Biochemist: The target is a Cyclonatronum protein annotated as "MetA-pathway of phenol degradation", possibly one domain of it: MLTFLVLAALLPESAQAQSSYDNNQTLPGLVQDRYFIAGAAFGQQTGEVRFTNFMVLHNQLSYGLNRHVQLTGNYTLFSALPRFFRDEPYENPISLGAQLSVPGLPDWIHLSLSPELTFLTGRSPNLDGFSDRSSFSLTGKMTVGNYRHHVTLGYSSFWRSAETDIQDIRTYILLAASTRIARNVHLIGESRFFPDNNNEGIYLLGFRYLLYGPFSFTHGLAWDDPSTDLIPFFGLHFKF

The starting binder is a nanobody, numbered sequentially along its chain: EVQLVESGGGLVQAGGSLRLSCVASGIFFSFRILAWYRQPPGNERDWVATIDFSLTKYADSVKGRFTVSRDNAKNTLYLQMNSLEPEDTATYYCWDQTFGIWGQGTLVTVSS

Here is the predicted structure of the unmutated complex.
């Protein structure tokens, strides 16, 4: 909390971009182009840096290289720290990727393609070199709507480098929606559906609160198909 | 809270078979990377097998004799141990690599 307040005080130009709130081309200051974990197919503003946190564990930085290319980096934090100090086995994913937006579409349709390379750091006996540690994903997304109201359908393929054949490729389908229900509140639903894993799904439902300056906060409930357990979650979003 | 509970350990004669179970609580079982480790008496914990979706990997000492599997409907990880040897005597632990959580272990004793 305090660290984000200090960062907000040190971001003079980002605070002024908030006045462009209602224009899809100029609303990057209000992190409305994301769901809880996934992003929509919108582009970021050129030169913009964003930070996304989900449950303290998952962290993403993104940078708008131009209207059609965003660079992303992800890392999982803190799951490894107790294990590192206890000399226990652990792995910690770090990823780099891009989102490539298709130009020339009407303002209400957005298409993107997102390649991502993931590398597992850490100490684990099952990680025996580059091919055991690396994986690749390719995600296509279509977003219909605008920053206030949008729906995204996505399709992703991912696979590890080690000992793979075509049958080891995994897929999921993303379906997500965000709609503004009050001035500073959005209702968000996000799901991933895994046909290769008995059609199991992961589901999130909750809210995004647009706070002062570049901050937003999310919270809600998550669940999966085989389980009836509901897990509360939270997330923080920050624009530089 | 995520917890792991092993069962199925016991005394078995050399050449015999035994099936260990590990019941996991918590959400997203199908997406968790799960493993078996064992700790022989007086020794350090040794890796046995890992399962990530359908991809399995085994320590050289157990290849061909042990099979790791899981039942996502029951939130249960299995280790089928065949052709057991006295050197397989150990406390067997399941491990959730995704959450970094150990079970409490189940003892397997292989007699000559």
């Amino acid at each position: 909390m305090l660290t984000f307040l200090v960062l907000a005080a040190l971001l003079p130009e980002s605070a002024q971009a908030q006045s462009s709130y209602d224009n899809n081309q100029t609303l990057p200051g209000l992190v409305q182009d994301r769901y809880f974990i996934a992003g929509a197919a919108f582009g970021q503003q050129t030169g913009e840096v964003r930070f996304t946190n989900f449950m303290v564990l998952h962290n993403q930085l993104s940078y708008g290289l131009n209207r059609h290319v965003q660079l992303t980096g992800n890392y999982t934090l803190f799951s490894a720290l107790p294990r590192f100090f206890r000399d226990e086995p652990y792995e910690n994913p770090i990823s780099l990727g891009a989102q490539l937006s298709v130009p020339g579409l009407p303002d209400w349709i957005h298409l993107s393609l997102s390649p991502e390379l993931t590398f597992l750091t850490g100490r684990s006996p099952n990680l025996d070199g580059f091919s055991d540690r690396s994986s690749f994903s390719l995600t296509g997304k279509m977003t219909v709507g605008n920053y206030r109201h949008h729906v995204t359908l996505g399709y992703s393929s991912f696979w590890r480098s080690a000992e793979t054949d075509i049958q080891d490729i995994r897929t999921y389908i993303l379906l997500a929606a965000s709609t503004r229900i009050a001035r500073n509140v959005h209702l968000i639903g996000e799901s991933r559906f895994f046909p290769d894993n008995n059609n199991e799904g992961i589901y999130l439902l909750g809210f995004r609160y647009l706070l002062y300056g570049p901050f937003s906060f999310t919270h809600g409930l998550a669940w999966d198909d085989p389980s009836t357990d509901l897990i509360p979650f939270f997330g923080l979003h920050f624009k530089f | 809270e995520v917890q792991l509970v092993e069962s199925g350990g016991g005394l078995v004669q050399a050449g015999g078979s035994l099936r260990l179970s590990c019941v996991a609580s918590g959400i997203f079982f199908s997406f968790r990377i799960l493993a078996w480790y064992r700790q022989p008496p007086g020794n350090e914990r040794d890796w046995v097998a890992t399962i990530d979706f359908s991809l399995t990997k085994y320590a050289d000492s157990v290849k061909g004799r042990f099979t790791v599997s899981r039942d996502n409907a029951k939130n249960t990880l299995y280790l089928q141990m065949n052709s057991l040897e006295p050197e397989d005597t150990a406390t067997y632990y399941c491990w959730d690599q995704t959450f970094g959580i150990w079970g409490q272990g189940t003892l397997v004793t292989v007699s000559s």

Where does it sit?

Structural biologist: Every structure and outcome here is a computed prediction, with no binding measurements behind it. The binder's CDR1 covers a hydrophobic patch formed by target Phe194, Ile202 and Ile231. CDR2 makes salt bridges with target Arg160 and Asp132, while CDR3 and nearby framework residues meet target Arg83, Pro89, Glu91 and the loop around Asn126. Each candidate is compared with the template, the best design so far.

Biochemist: Where does p.Leu55Arg + p.Lys57Arg stand relative to the starting template?

Structural biologist: Behind it in predicted binding. In the template's CDR2, Leu55 grazes target Arg160, while Lys57 rests against target Asn126 and pairs with Asp132. The candidate cannot be placed reliably, but a new positive charge near target Arg160 may be unwelcome.

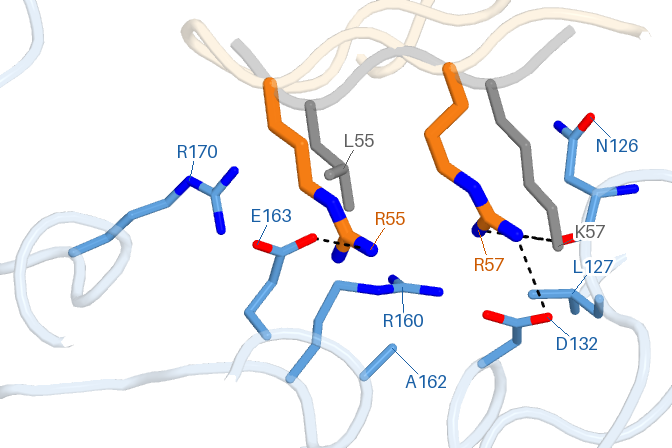
The p.Leu55Arg + p.Lys57Arg sites, with old side chains gray, new ones orange, and target residues including Asn126, Asp132 and Arg160 blue. Each close-up shows one of several predicted models, with close polar atoms joined by dashes; the text follows the consensus of the predictions, so the two can differ.

Biochemist: Would p.Gln97His make it bind any differently?

Structural biologist: Yes, far more weakly in the prediction. Gln97 in CDR3 hydrogen-bonds to target Glu91, Ser124 and Asn126, and through its backbone to Arg83. Histidine's contacts are uncertain, but its ring probably cannot reproduce the flexible amide's network.

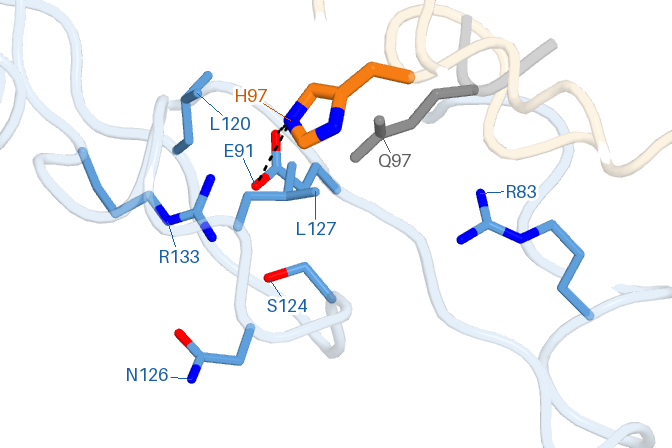
The p.Gln97His site among target Arg83, Glu91, Ser124 and Asn126.

Biochemist: Does p.Leu55His strengthen binding?

Structural biologist: No, predicted binding gets much weaker. Binder Leu55 only brushes target Arg160, and the candidate has no dependable pose, so the contacts do not explain so large a loss.

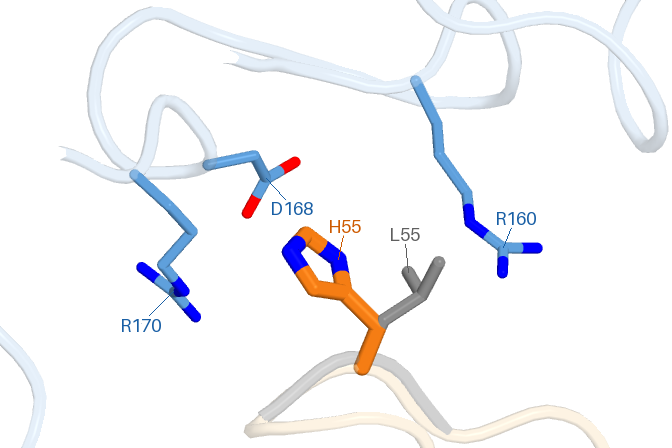
The p.Leu55His variant laid onto the template's pose, near target Arg160, Asp168 and Arg170.

Biochemist: Does p.Gln97Met + p.Gly100Tyr reduce the binder's hold?

Structural biologist: Yes, the modelled hold is greatly reduced. In CDR3, methionine lacks Gln97's hydrogen-bonding amide, and tyrosine adds bulk where Gly100 skims target Arg83. Either could matter, and the new arrangement is uncertain.

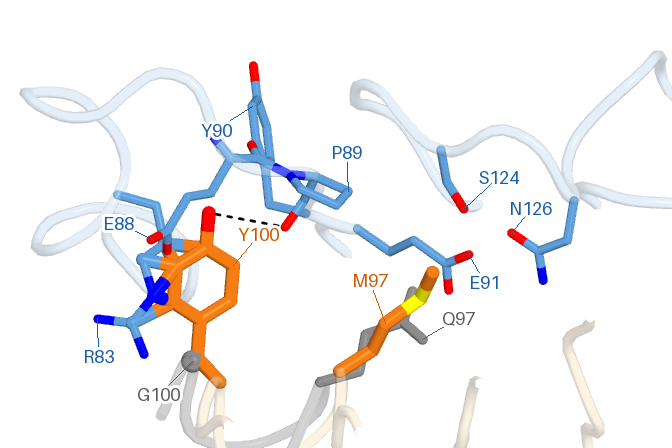
The p.Gln97Met + p.Gly100Tyr sites with target Arg83, Pro89 and Glu91.

Biochemist: How does p.Thr50Val + p.Asp52Ile compare with the template?

Structural biologist: It is predicted to fall far behind. In the template's CDR2, Thr50 lies against target Asn126 and Asp52 forms a salt bridge with target Arg160. No trustworthy pose emerges, but isoleucine cannot supply that negative charge, a plausible cost.

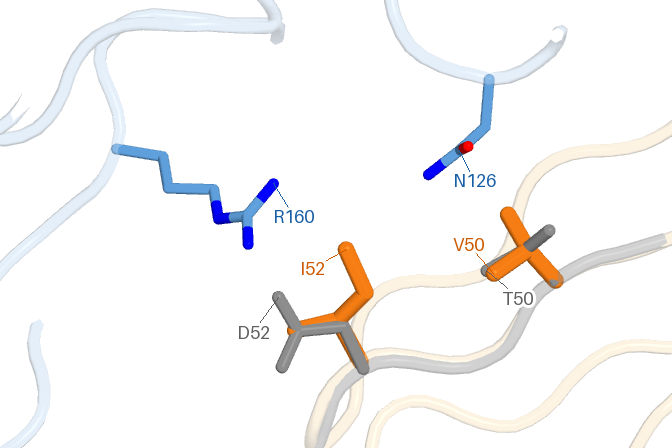
The p.Thr50Val + p.Asp52Ile variant laid onto the template's pose, beside target Asn126 and Arg160.

Biochemist: Would p.Ser30Phe + p.Trp95Tyr change binding?

Structural biologist: Yes, it is predicted to bind more strongly. Position 30 in CDR1 trades a hydrogen bond to target Glu200 for packing against Arg170, Phe194 and Asn197. In CDR3, Trp95 touches target Arg83 and Pro89; tyrosine keeps the proline contact and hydrogen-bonds to its backbone. Binder Ser54 also gains a hydrogen bond to target Glu163. Either mutation may be responsible, and both enter the template.

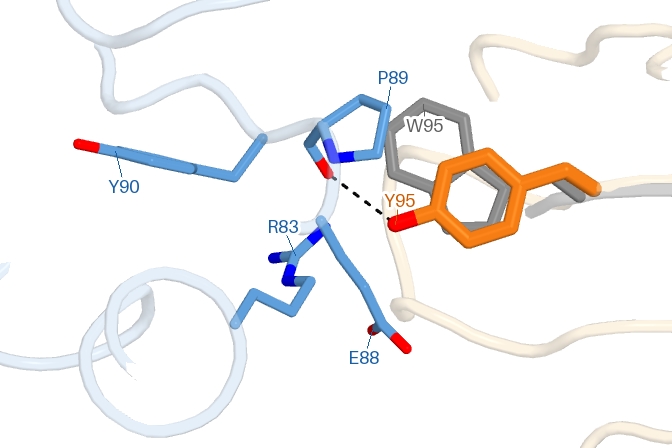
The p.Trp95Tyr site with target Arg83, Glu88, Pro89 and Tyr90.

Biochemist: Does p.Phe31Met + p.Ile33Arg strengthen binding?

Structural biologist: No, predicted binding stays about the same, so the template stands. The pose shifts, and CDR1 position 31 moves from target Phe194 to Ile202. Where binder Ile33 simply touches target Glu91, arginine adds a salt bridge, though close to the target's positive Arg160. Hydrogen bonds to target Glu163 and Ser124 disappear, so gains and losses may cancel.

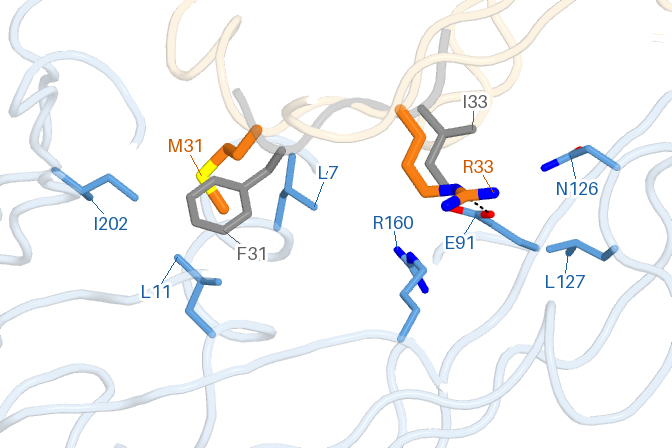
The p.Phe31Met + p.Ile33Arg sites with target Glu91, Arg160 and Ile202.

Biochemist: Does p.Ile27Trp + p.Gly100Asp loosen the hold?

Structural biologist: Yes, the computed hold drops sharply. Binder Ile27 nestles against target Asp224 and Ile231, while binder Gly100 hardly reaches target Arg83. Tryptophan might crowd its site, or aspartate constrain CDR3, but without a reliable pose both are guesses.

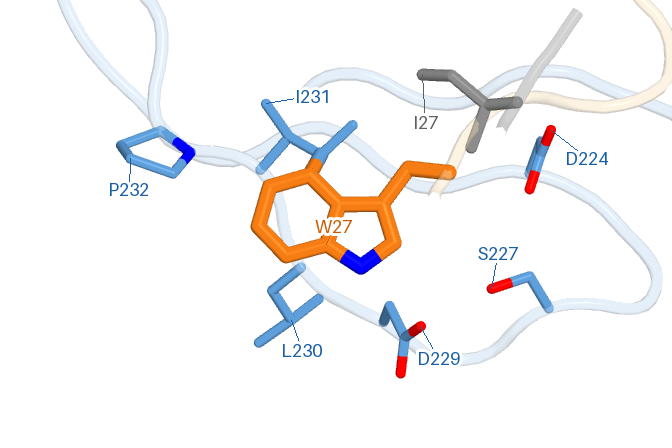
The p.Ile27Trp site beside target Asp224, Asp229 and Ile231.

Biochemist: Where does p.Ile33Arg + p.Phe99Leu stand?

Structural biologist: Ahead of the template in predicted binding. Binder Arg33 keeps isoleucine's contact with target Glu91, adds a salt bridge to it and reaches Leu120, despite the nearby Arg160. Position 99 in CDR3 only grazes target Arg83 with either side chain. Arginine seems the likelier contributor, though no candidate isolates it. Both mutations are carried forward.

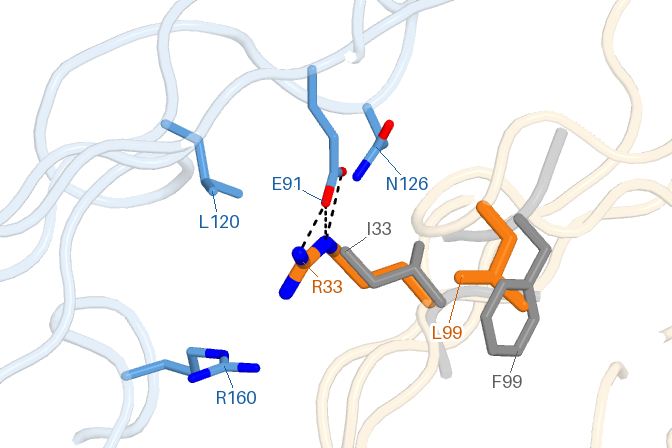
The p.Ile33Arg + p.Phe99Leu candidate with target Glu91, Leu120 and Arg160.

Biochemist: Would p.Phe31Ile + p.Thr98Ala bind any differently?

Structural biologist: Yes, much more weakly, by prediction. Binder Phe31 spans target Phe158 and Phe194, whereas isoleucine reaches only Phe194. Position 98 in CDR3 is marginal before and after. Packing on target Leu120 and a hydrogen bond to Glu163 also go, suggesting that the ring may help seat the neighboring loops.

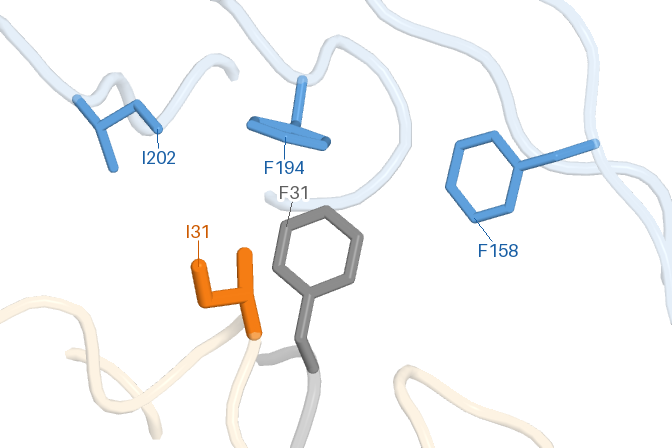
The p.Phe31Ile site with target Phe158, Phe194 and Ile202.

Biochemist: Does p.Ile27Leu + p.Arg33Lys improve binding?

Structural biologist: No, modelled binding gets far weaker. Binder position 27 keeps target Ile231 but exchanges Trp223 and Asp224 for Asp229. Binder Lys33 preserves the salt bridge to target Glu91 yet misses Leu120. Keeping hydrophobicity and charge is apparently insufficient when the shapes change.

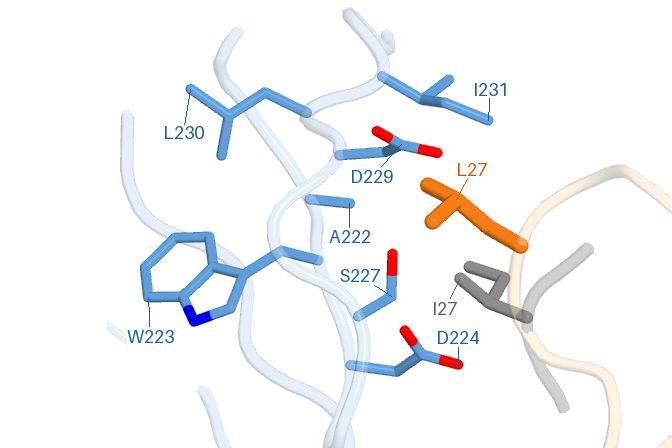
The p.Ile27Leu site with target Trp223, Asp224, Asp229 and Ile231.

Biochemist: Does p.Phe30Tyr reduce the hold?

Structural biologist: No, the predicted hold becomes firmer, and Tyr30 joins the template. Both rings lie against target Phe194 and Asn197, so those contacts do not explain the gain. The hydroxyl may suit this partly polar edge of the hydrophobic patch.

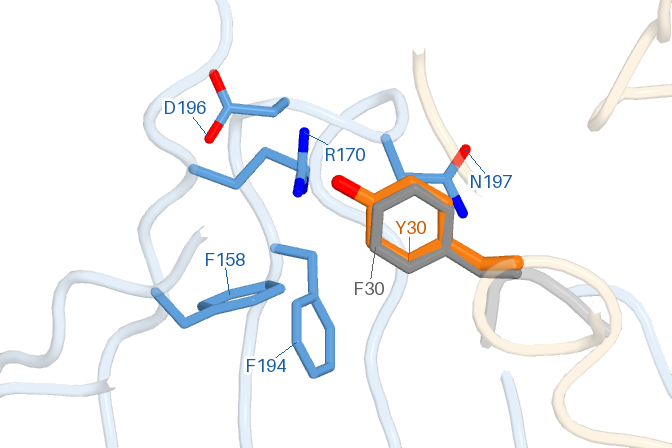
The p.Phe30Tyr site with target Arg170, Phe194, Asp196 and Asn197.

Biochemist: How does p.Ser54Lys + p.Lys57Asn compare with that template?

Structural biologist: Far behind in predicted binding. Binder Ser54 hydrogen-bonds to target Glu163 and Asp168, and binder Lys57 engages target Asn126 and Asp132. The candidate adopts a different pose, with its Lys54 pairing with target Glu200 and Asp224 and its Asn57 making little contact. The new salt bridges apparently cannot replace the original CDR2 anchors.

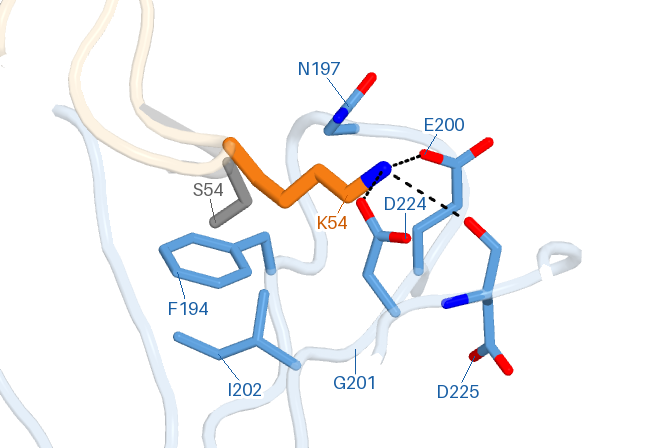
The p.Ser54Lys site, with the old binder laid onto the new pose, near target Glu200, Ile202 and Asp224.

Biochemist: Would p.Phe31Leu + p.Ser54Thr alter binding?

Structural biologist: Yes, it is expected to bind much more weakly. Binder Leu31 retains target Phe194 and Ile202 but loses Phe158. Binder Thr54 leans on target Phe158 and Arg170 instead of hydrogen-bonding to Glu163 and Asp168, and CDR2 loses some packing against Arg160. Either substitution could account for the decline.

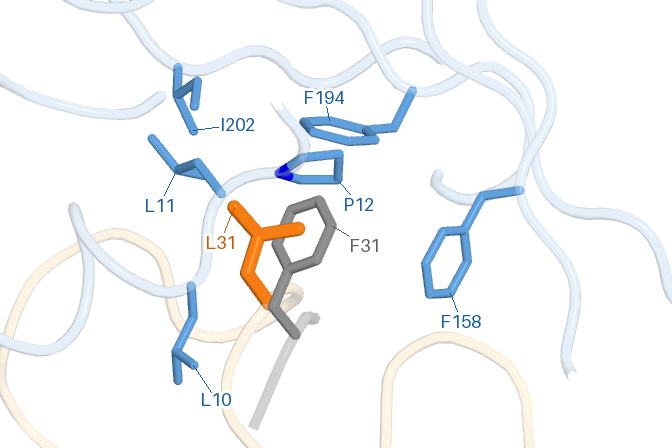
The p.Phe31Leu site with target Phe158, Phe194 and Ile202.

Biochemist: Does p.Tyr30Ser + p.Gln97Met strengthen binding?

Structural biologist: No, computed binding weakens greatly. Binder Ser30 loses target Phe194 and scarcely reaches Asn197. Binder Met97 keeps the backbone hydrogen bond to target Arg83 but offers only packing in place of the amide's bonds. Both losses plausibly contribute.

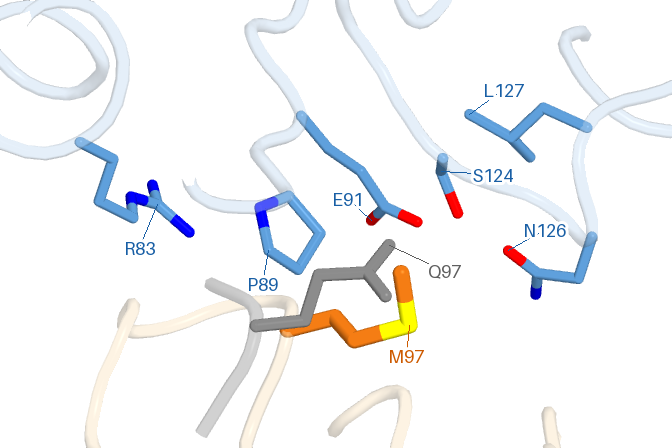
The p.Gln97Met site with target Arg83, Glu91, Ser124 and Asn126.

Biochemist: Does p.Phe28Trp weaken the hold?

Structural biologist: Yes, the predicted hold is much reduced. Phe28 in CDR1 touches target Ile202 and Asp224, with a backbone hydrogen bond to the latter. Tryptophan keeps only Ile202, and binder Ser54 and Gln97 lose hydrogen bonds too. The larger ring may unsettle the wider interface.

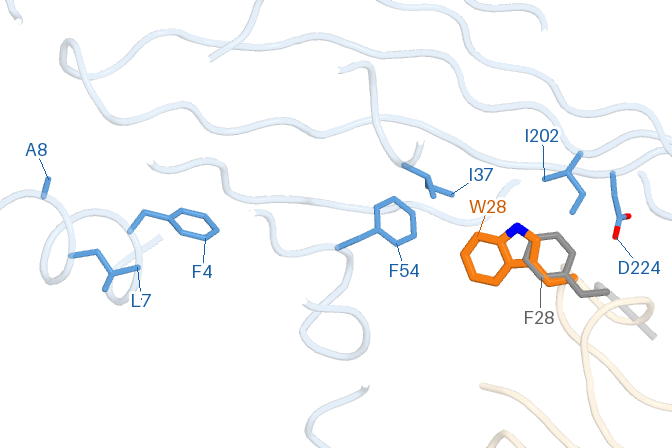
The p.Phe28Trp site with target Ile202 and Asp224.

Biochemist: Where does p.Asp52Ile + p.Gln97Phe stand?

Structural biologist: Far behind the template, as modelled. Binder Ile52 still touches target Arg160, without the salt bridge. Binder Phe97 contacts target Pro89, Glu91, Pro125 and Asn126 but loses glutamine's side-chain hydrogen bonds. Extra packing seems a poor substitute for these polar partnerships.

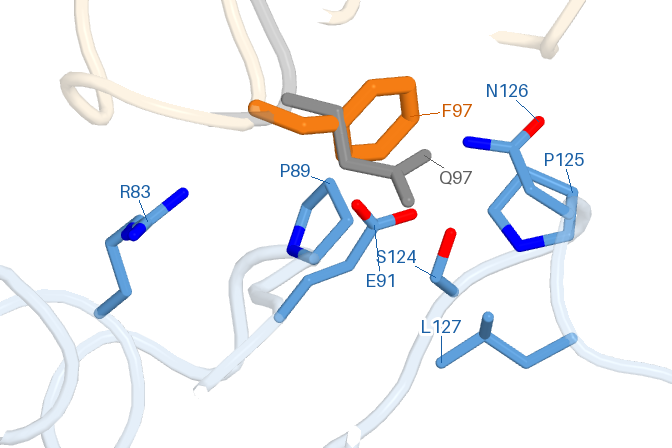
The p.Gln97Phe site with target Pro89, Glu91, Pro125 and Asn126.

Biochemist: Which design is best overall?

Structural biologist: The one carrying p.Ser30Tyr + p.Ile33Arg + p.Trp95Tyr + p.Phe99Leu. It is predicted to bind far better than the start, with a confidently modelled interface: EVQLVESGGGLVQAGGSLRLSCVASGIFFYFRRLAWYRQPPGNERDWVATIDFSLTKYADSVKGRFTVSRDNAKNTLYLQMNSLEPEDTATYYCYDQTLGIWGQGTLVTVSS

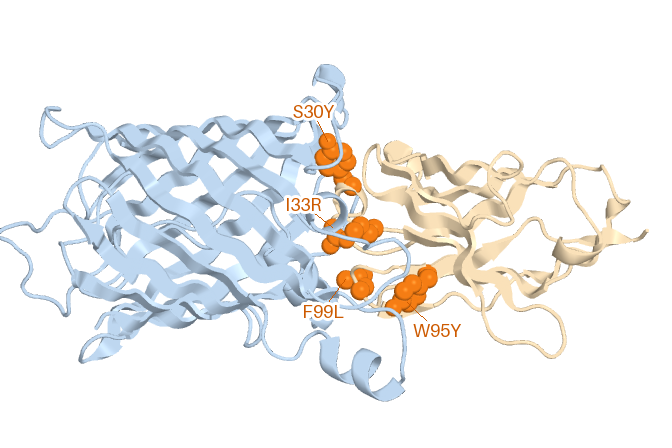
The whole final complex, with the target pale blue, the binder pale orange and side chains that differ from the start as orange spheres.

Biochemist: What does this target want from a binder?

Structural biologist: The predictions favor closely fitted aromatics in CDR1: Phe28, Tyr30 and Phe31 over target Phe158, Phe194 and Ile202, with binder Ile27 alongside. Single mutations support tyrosine over phenylalanine at 30, phenylalanine over tryptophan at 28, leucine over histidine at 55 and glutamine over histidine at 97.

Beyond that patch, they favor matched polar partners. Binder Arg33, Asp52 and Lys57 pair with target Glu91, Arg160 and Asp132, respectively. Binder Ser54 offers a small hydroxyl to acidic residues, Tyr95 reaches the backbone of target Pro89, and binder Gln97 ties several polar groups together. Most of these preferences come from paired mutations, so their individual weights remain uncertain.

The predictions argue against exchanging the polar groups at binder positions 52 and 97 for hydrophobic ones, enlarging position 28, or assuming that a chemically similar side chain will fit equally well.